# Reading a nanobody interface with a RelE/StbE toxin

The target is a type II toxin-antitoxin system mRNA interferase toxin of the RelE/StbE family, from Apilactobacillus.

Target sequence: MIVTGVNLMAKLRFRPSRDFNIELKRLSKLDRSIVSEVRAAIDILLEMNSLPEEFKDHQLKNELSDYREFHIRDTPKYRQPSQINDVIITYSVNYGDLVLTAIHIGTHKSIFGK

Starting nanobody (VHH), numbered sequentially along the chain: QVQLQESGGGLVQPGGSLRLSCAASGFDFRTFAISWVRQAPGEGREWVSGISWSDDTTDYADSVKGRFTIARDNVKNTLYLLMDSLKSDDTAVYYCAKSYIDDPRTSVKFFASWGQGTQVTVSS

Predicted structure:
Amino acid sequence: MIVTGVNLMAKLRFRPSRDFNIELKRLSKLDRSIVSEVRAAIDILLEMNSLPEEFKDHQLKNELSDYREFHIRDTPKYRQPSQINDVIITYSVNYGDLVLTAIHIGTHKSIFGK
Amino acid sequence: QVQLQESGGGLVQPGGSLRLSCAASGFDFRTFAISWVRQAPGEGREWVSGISWSDDTTDYADSVKGRFTIARDNVKNTLYLLMDSLKSDDTAVYYCAKSYIDDPRTSVKFFASWGQGTQVTVSS
């Protein structure tokens, strides 16, 4: 039987790392709305297996190529990055176990040292 | 699995009225909101109106406040946008989209599961 026009999407379970939970809790004390934004982004990713283009979801390079990142918040034009206006999430997906693991949340500087 | 179907668009004269409908299936209105977003030719997507799923609070873009009314029917899983006093600036494709944040006003990036849109054209 051929199923035309139907895309089969695997249903992933969400598993935050210990570091992610600690980092998210810290950010939530700075800006409570980050929690709802993160939950929304994760729910979209789990339900659709992709994110809207505005999140800039992409695979990381080189030794980090098993990981992906996306942007919860981007620094506004003409402003300096801050802990609450430069917010990215790194994650990985294990399609064998059907698990999405959120690994870190923070700024580009706090996660990558830049 | 999530399906959204907009309808009710058309050509109207300035000052006219339209009612848009958005039929939804594949999710429970009680745990997600549906909002209206529009896109004029050559422009980005503009949030128009939203409704909170938890307490039914509504909000509207300043450009439509007082002229547009959002409503939903949770039994029929249908969202409505009543548009009165239409202006040429309201010409756009109108979409409904599943909102993942329970705030009637939020960034369009947190919307997913878009409908195909319905064209509204206001011209004399």

The structures and effects on binding described here are computed rather than measured, with each outcome reflecting how a structure prediction model judges the interface.

## 1. K98R/S113W

The CDR3 substitutions K98R/S113W are predicted to strengthen binding over the starting design. Arginine keeps the salt bridge that lysine makes with target E47. At binder position 113, serine only grazes target M48, whereas tryptophan lies against it and donates a hydrogen bond to E47.

An indole suits this end of the target helix, offering a broad face to the methionine and an NH to the carboxylate. That may explain the gain, although the substitutions are not tested separately. Both are carried forward in the running best.

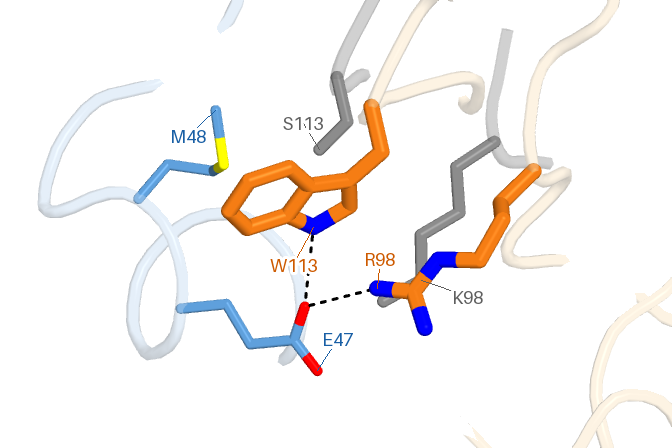
K98R/S113W beside target E47 and M48, with old side chains in gray, new ones in orange and target residues in blue. Only one of the repeated predictions is pictured each time, with dashes for its possible hydrogen bonds; the discussion ignores those that don't recur across predictions.

## 2. K109H/W113I

With K109H/W113I, the modelled interaction gets much weaker. In the running best, K109 of CDR3 rests against target E54 and F55 and hydrogen-bonds to the backbone of target I72, while W113 contacts target E47 and M48.

The variant cannot be placed reliably on the target, so any explanation is an inference from the old contacts. Histidine lacks lysine's reach and is usually uncharged, and isoleucine offers less surface than tryptophan and no side-chain donor. Neither is kept.

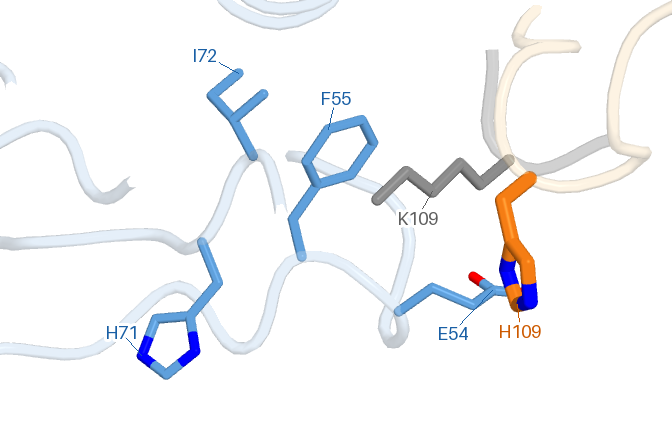
K109H laid onto the earlier design's pose, with target E54, F55, H71 and I72.

## 3. I101N/F110Y

I101N/F110Y is a far poorer predicted binder and is set aside. Both original CDR3 residues sit against E37 and A40 on a target helix, and F110 also meets target F55.

Alanine's small side chain lets nonpolar groups approach the helix closely. An amide and a hydroxyl here may give up water without finding new partners, but the variant has no dependable binding geometry in which to check this.

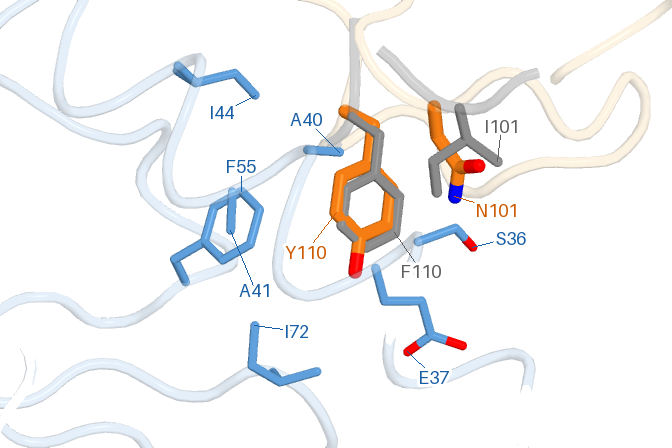
I101N/F110Y among target residues including E37, A40, I44 and F55.

## 4. K109L/F110R

Predicted affinity decreases sharply with K109L/F110R, and the running best stands. Leucine cannot reproduce the hydrogen bond from the lysine side chain to the backbone of target I72. Arginine puts a charge where the phenyl ring meets target A40 and F55.

Target E37 is nearby, but an acidic neighbour need not make a largely nonpolar site suitable for arginine. Either substitution could be responsible, and the new contacts are too uncertain to read.

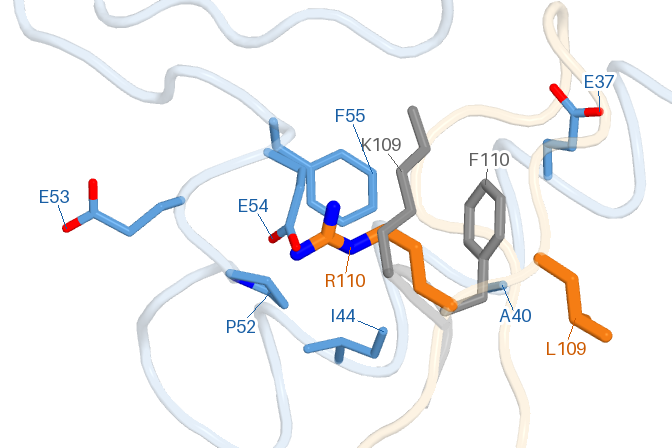
K109L/F110R superimposed on the earlier pose, near target E37, A40, E54 and F55.

## 5. Y100W/F110L

Y100W/F110L is predicted to be very harmful and is dropped. Y100, in CDR3, lies along the target helix across A40, D43, I44 and E47, and hydrogen-bonds to E47. Residues spaced three or four apart share a helical face, so one ring can cover them all.

Tryptophan is bulkier and holds its donor elsewhere, while leucine at 110 gives up the aromatic contact with target F55. No trustworthy complex emerges, which suggests that hydrophobicity alone is insufficient at one or both positions.

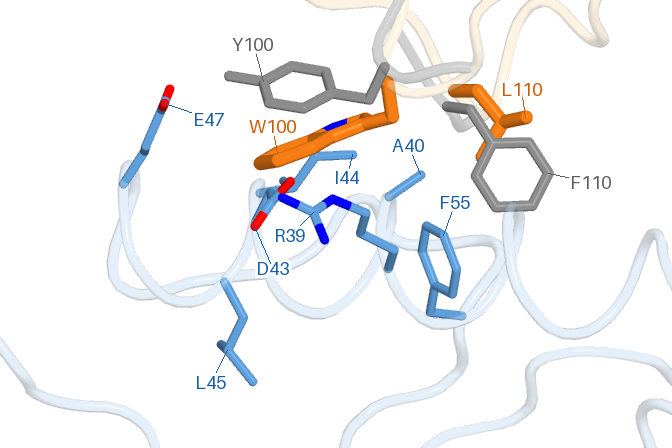
Y100W/F110L laid onto the earlier pose, with target residues including A40, D43, I44, E47 and F55.

## 6. Y100Q/K109L

The pair Y100Q/K109L is predicted to weaken binding greatly. Glutamine can form hydrogen bonds, but it has no ring to spread over target A40 and I44. Leucine again removes the amine that reaches the target's I72 backbone.

The nanobody's placement becomes uncertain, and the loss cannot be apportioned between the two sites. The running best is unchanged.

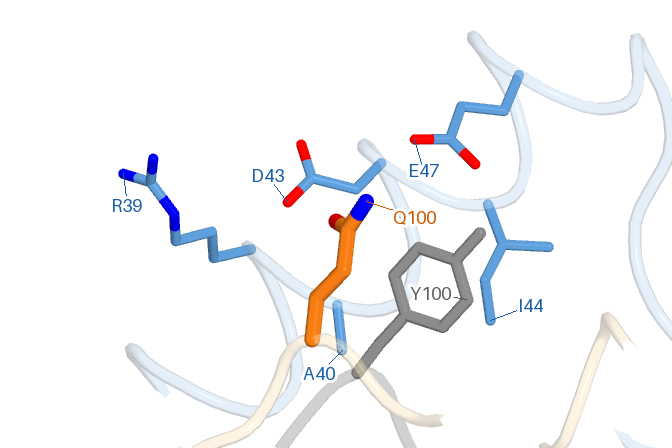
Y100Q superimposed on the earlier pose, beside target R39, A40, D43, I44 and E47.

## 7. Y100I

On its own, Y100I makes a far poorer predicted binder and is not kept. This isolates position 100: replacing the tyrosine is enough to leave the model without a convincing complex.

Isoleucine is hydrophobic, but short and branched near the backbone. It probably cannot span the target helix from A40 to E47, and it has no hydroxyl to offer E47.

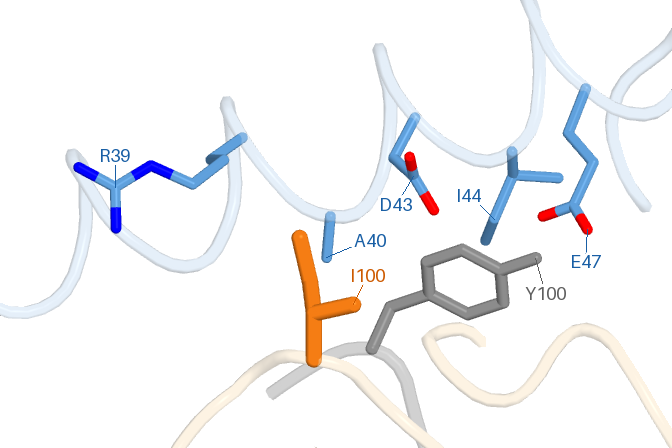
Y100I with target R39, A40, D43, I44 and E47.

## 8. I101Y/K109I

The modelled interaction gets far weaker with I101Y/K109I, so neither substitution goes forward. Tyrosine brings a large ring to the place where I101 meets target E37 and A40. Isoleucine at 109 removes both the positive charge beside target E54 and the donor to the target's I72 backbone.

Crowding at the first site and lost polar contact at the second are both plausible, though no reliable pose is available to distinguish them.

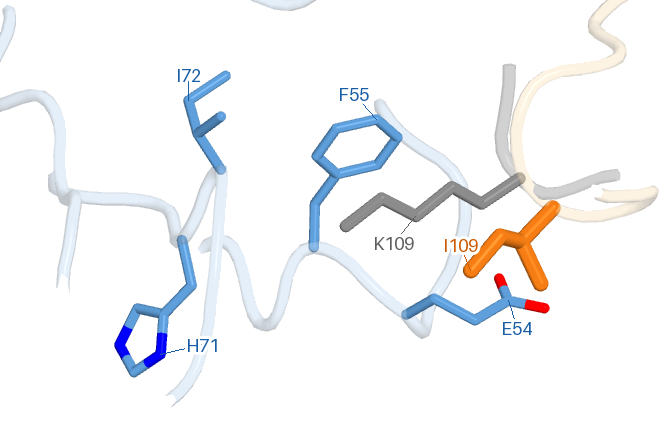
K109I laid onto the earlier pose, near target E54, F55, H71 and I72.

## 9. R98K/K109R

R98K/K109R is predicted to be harmless, leaving binding about the same. K98 retains the salt bridge to target E47. R109 still lies against target E54 and F55, hydrogen-bonds to the target backbone at E54, H71 and I72, and adds a salt bridge to target D74. Elsewhere, binder W113 loses its hydrogen bond to E47.

Both positions remain long and positively charged, which probably explains the tolerance. The richer network around R109 brings no net predicted gain in this pairing, and the running best keeps R98 and K109.

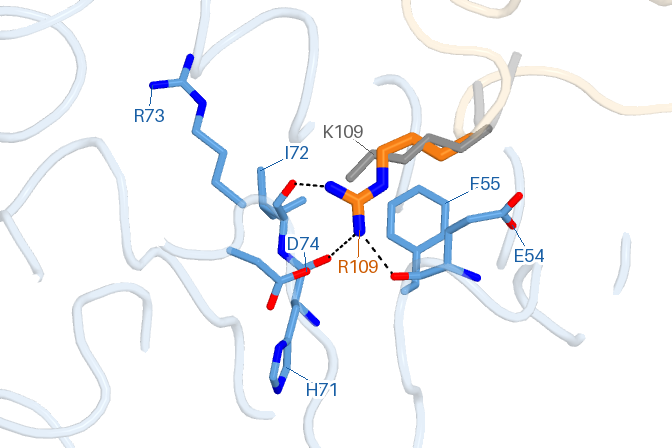
K109R with target E54, F55, H71, I72, R73 and D74.

## 10. Y100D

With Y100D, predicted affinity decreases steeply, and tyrosine stays. Aspartate removes the ring that covers target A40 and I44 and puts a negative charge near target D43 and E47.

The variant has no well-defined pose. Repulsion may contribute, but uncharged isoleucine also fares badly here, so losing tyrosine's shape and hydrogen bond could be explanation enough.

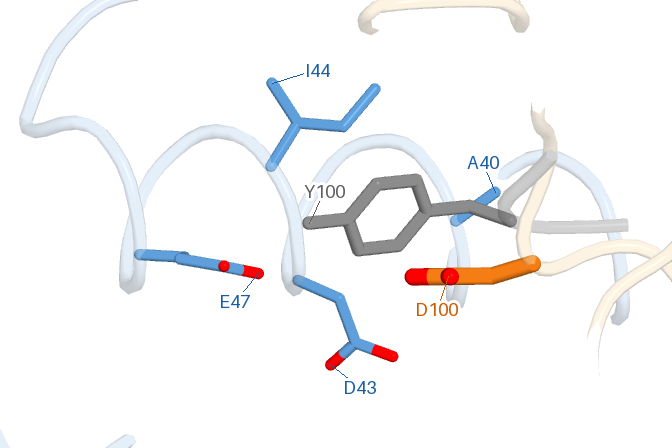
Y100D beside target A40, D43, I44 and E47.

## 11. F111L

F111L is predicted to be helpful and joins the running best. This CDR3 phenylalanine has no consistent contact with the target, and leucine only brushes P52 in a target loop. Binder W113 also loses its hydrogen bond to target E47, so that bond appears dispensable.

These contacts do not explain the gain. The smaller side chain may let CDR3 settle differently, but that is conjecture.

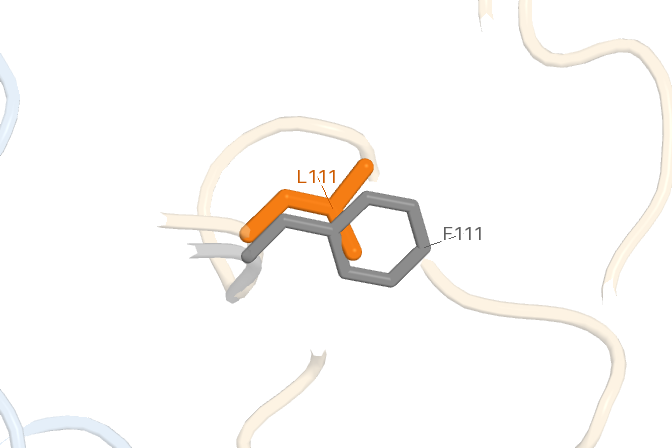
F111L, with no target residue close enough to be drawn.

## 12. R98Y/Y100R

R98Y/Y100R is predicted to weaken binding severely and is discarded. In the running best, both residues engage target E47, R98 through a salt bridge and Y100 through a hydrogen bond.

Swapping them preserves the loop's composition, yet no credible docking remains. Placement probably matters: tyrosine at 98 cannot form the salt bridge, and arginine at 100 is a poor stand-in for a ring over target A40 and I44.

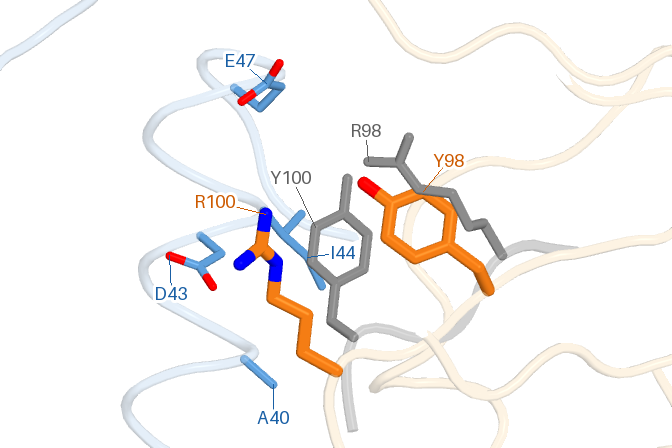
R98Y/Y100R with target A40, D43, I44 and E47.

## 13. I101Y/F110Y

The variant I101Y/F110Y is a much poorer predicted binder and is not carried forward. Y101 touches target S36 in place of E37 and A40. Y110 keeps target A40 and F55 but also loses E37.

The larger, more polar side chains may fit less closely against this stretch of helix. Each has appeared in another unfavorable pair, but neither is tested alone, so the cause remains unassigned.

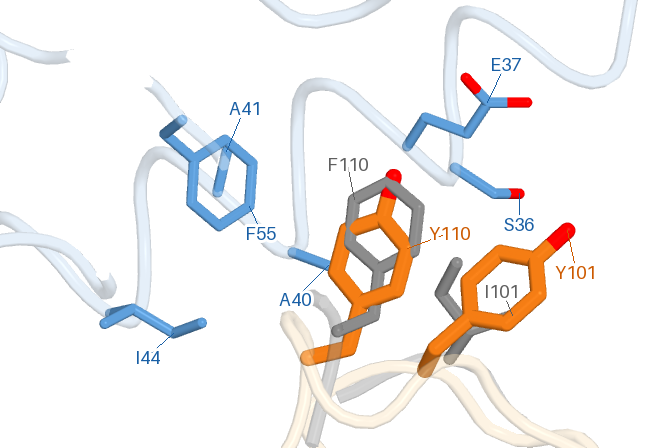
I101Y/F110Y near target S36, E37, A40, A41, I44 and F55.

## 14. A33G/I101L

Predicted affinity increases with A33G/I101L, and both substitutions enter the running best. L101 keeps the contact with target A40 and trades target E37 for S36. Position 33, in CDR1, has no persistent target contact as either alanine or glycine. Binder framework residue R45 regains a salt bridge to target E54 that is also seen in the starting design.

Leucine stays nonpolar while moving the branch point outward, which may suit the helix surface. Unlike Y101, it reaches S36 without giving up A40. An indirect effect of glycine on loop arrangement is also possible, so the credit belongs to the pair.

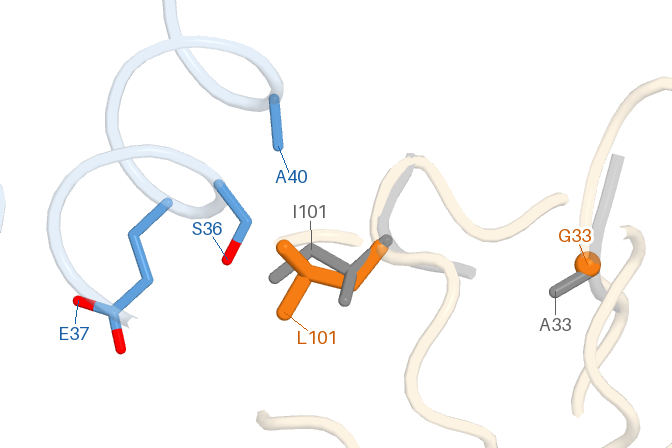
A33G/I101L with target S36, E37 and A40.

## 15. Y100I/F110R

Y100I/F110R is predicted to be highly harmful, and the running best is retained. The variant removes both aromatic rings that meet target A40, along with the tyrosine hydrogen bond to target E47, and its position on the target is unresolved.

Y100I alone causes a large predicted loss in an earlier background, so this result says little about F110R itself.

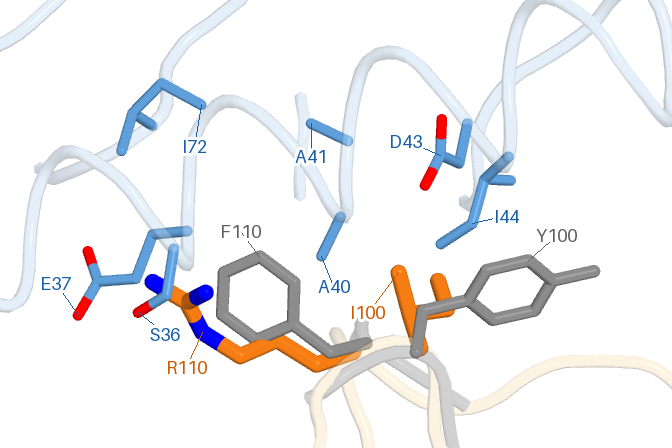
Y100I/F110R laid onto the earlier pose, among target residues including E37, A40, D43 and I44.

## 16. R98L/W113N

With R98L/W113N, the modelled interaction gets very much weaker, and neither substitution is kept. Leucine cannot replace arginine's salt bridge to target E47, and asparagine offers target M48 little of tryptophan's nonpolar surface.

The binder plausibly loses its hold on this end of the helix, though the modelled arrangement is too uncertain to show it.

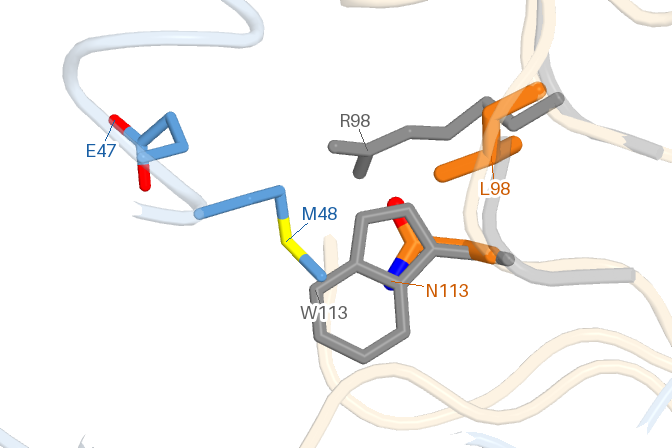
R98L/W113N beside target E47 and M48.

## 17. K109G/W113S

K109G/W113S brings a large decrease in predicted affinity and is set aside. Glycine removes the whole side chain that runs past target E54 and F55 to the I72 backbone, and it may loosen CDR3. Serine shrinks the surface available to target M48.

No reliable complex results. The starting design does dock with S113, which casts suspicion on K109G, but the backgrounds differ and the comparison is only suggestive.

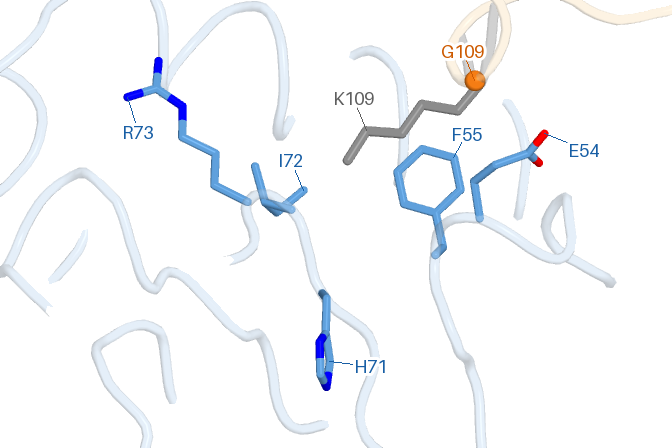
K109G superimposed on the earlier pose, with target E54, F55, H71, I72 and R73.

## 18. Y100F/W113K

Y100F/W113K is predicted to weaken binding and is not adopted. F100 still covers target A40, D43 and I44, but loses both the packing and the hydrogen bond with target E47. K113 remains against target M48, and binder A112 picks up a contact with target I44.

The predicted loss is smaller than in the other variants that replace Y100, suggesting that a phenyl ring preserves much of tyrosine's role. The remaining cost could come from the missing hydroxyl, from W113K, or from both.

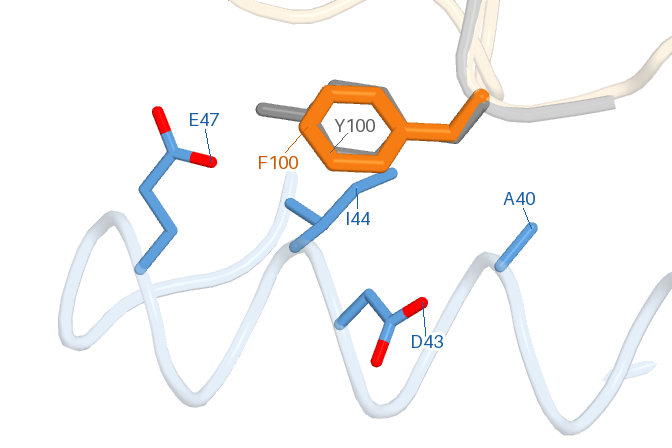
Y100F with target A40, D43, I44 and E47.

## 19. R98N

R98N alone gives a far poorer predicted binder, so arginine stays. Asparagine is short and neutral and cannot form the salt bridge to target E47, and the model no longer settles on a dependable pose.

Lysine and arginine both make that bridge, whereas every variant with a neutral residue at 98 fares badly. The likely requirement is a positive charge on a long side chain.

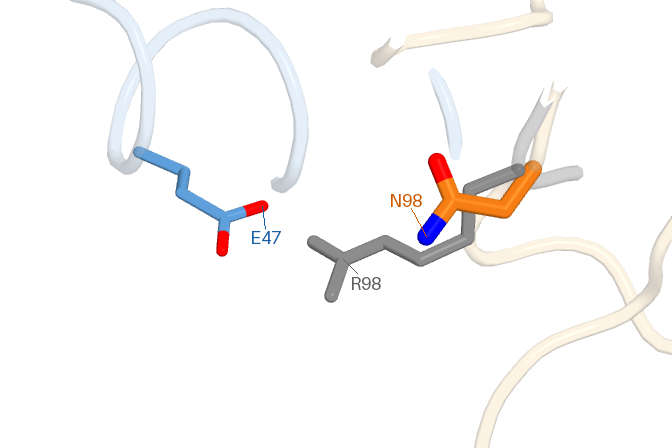
R98N laid onto the earlier pose, beside target E47.

## The resulting design and what the target favors

The overall best design is the variant from trial 14, which carries A33G/K98R/I101L/F111L/S113W relative to the start. It is a far better predicted binder than the starting nanobody, and its interface is modelled with confidence.

Final sequence: QVQLQESGGGLVQPGGSLRLSCAASGFDFRTFGISWVRQAPGEGREWVSGISWSDDTTDYADSVKGRFTIARDNVKNTLYLLMDSLKSDDTAVYYCARSYLDDPRTSVKFLAWWGQGTQVTVSS

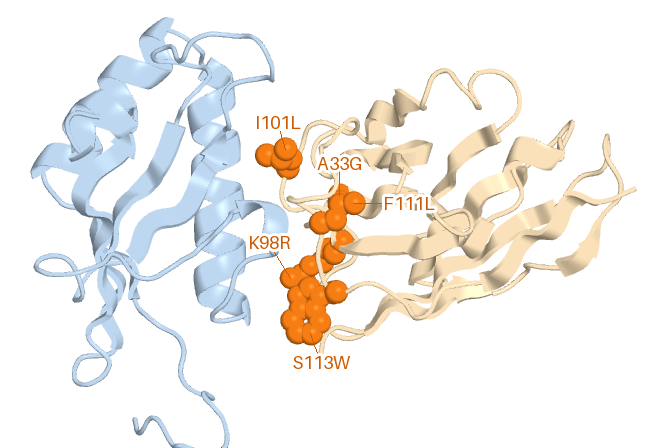
The whole final complex, with the target in pale blue, the binder in pale orange and side chains that differ from the start as orange spheres.

The predictions favor a CDR3 that covers the target's helical face from S36 to M48 and also reaches target E54, F55 and the I72 backbone. The clearest preferences, backed by single substitutions, are a long cation at binder position 98 to pair with target E47, and tyrosine at 100 to lie across target A40, D43 and I44 while hydrogen-bonding to E47.

Evidence from paired substitutions favors lysine or arginine at binder position 109 to reach the target backbone, phenylalanine at 110 against target E37, A40 and F55, an aliphatic residue such as leucine at 101, and tryptophan at 113 against target M48. Binder A112 also meets M48, and framework R45 pairs with target E54. Leucine is favored over phenylalanine at binder position 111 despite making little contact, while the separate value of G33 is unknown.

The predictions argue against a neutral residue at 98 or a nonaromatic one at 100. With less certainty about individual causes, they also disfavor short or neutral side chains at 109, polar or bulkier ones at 101 and 110, and giving up the aromatic rings at 110 and 113.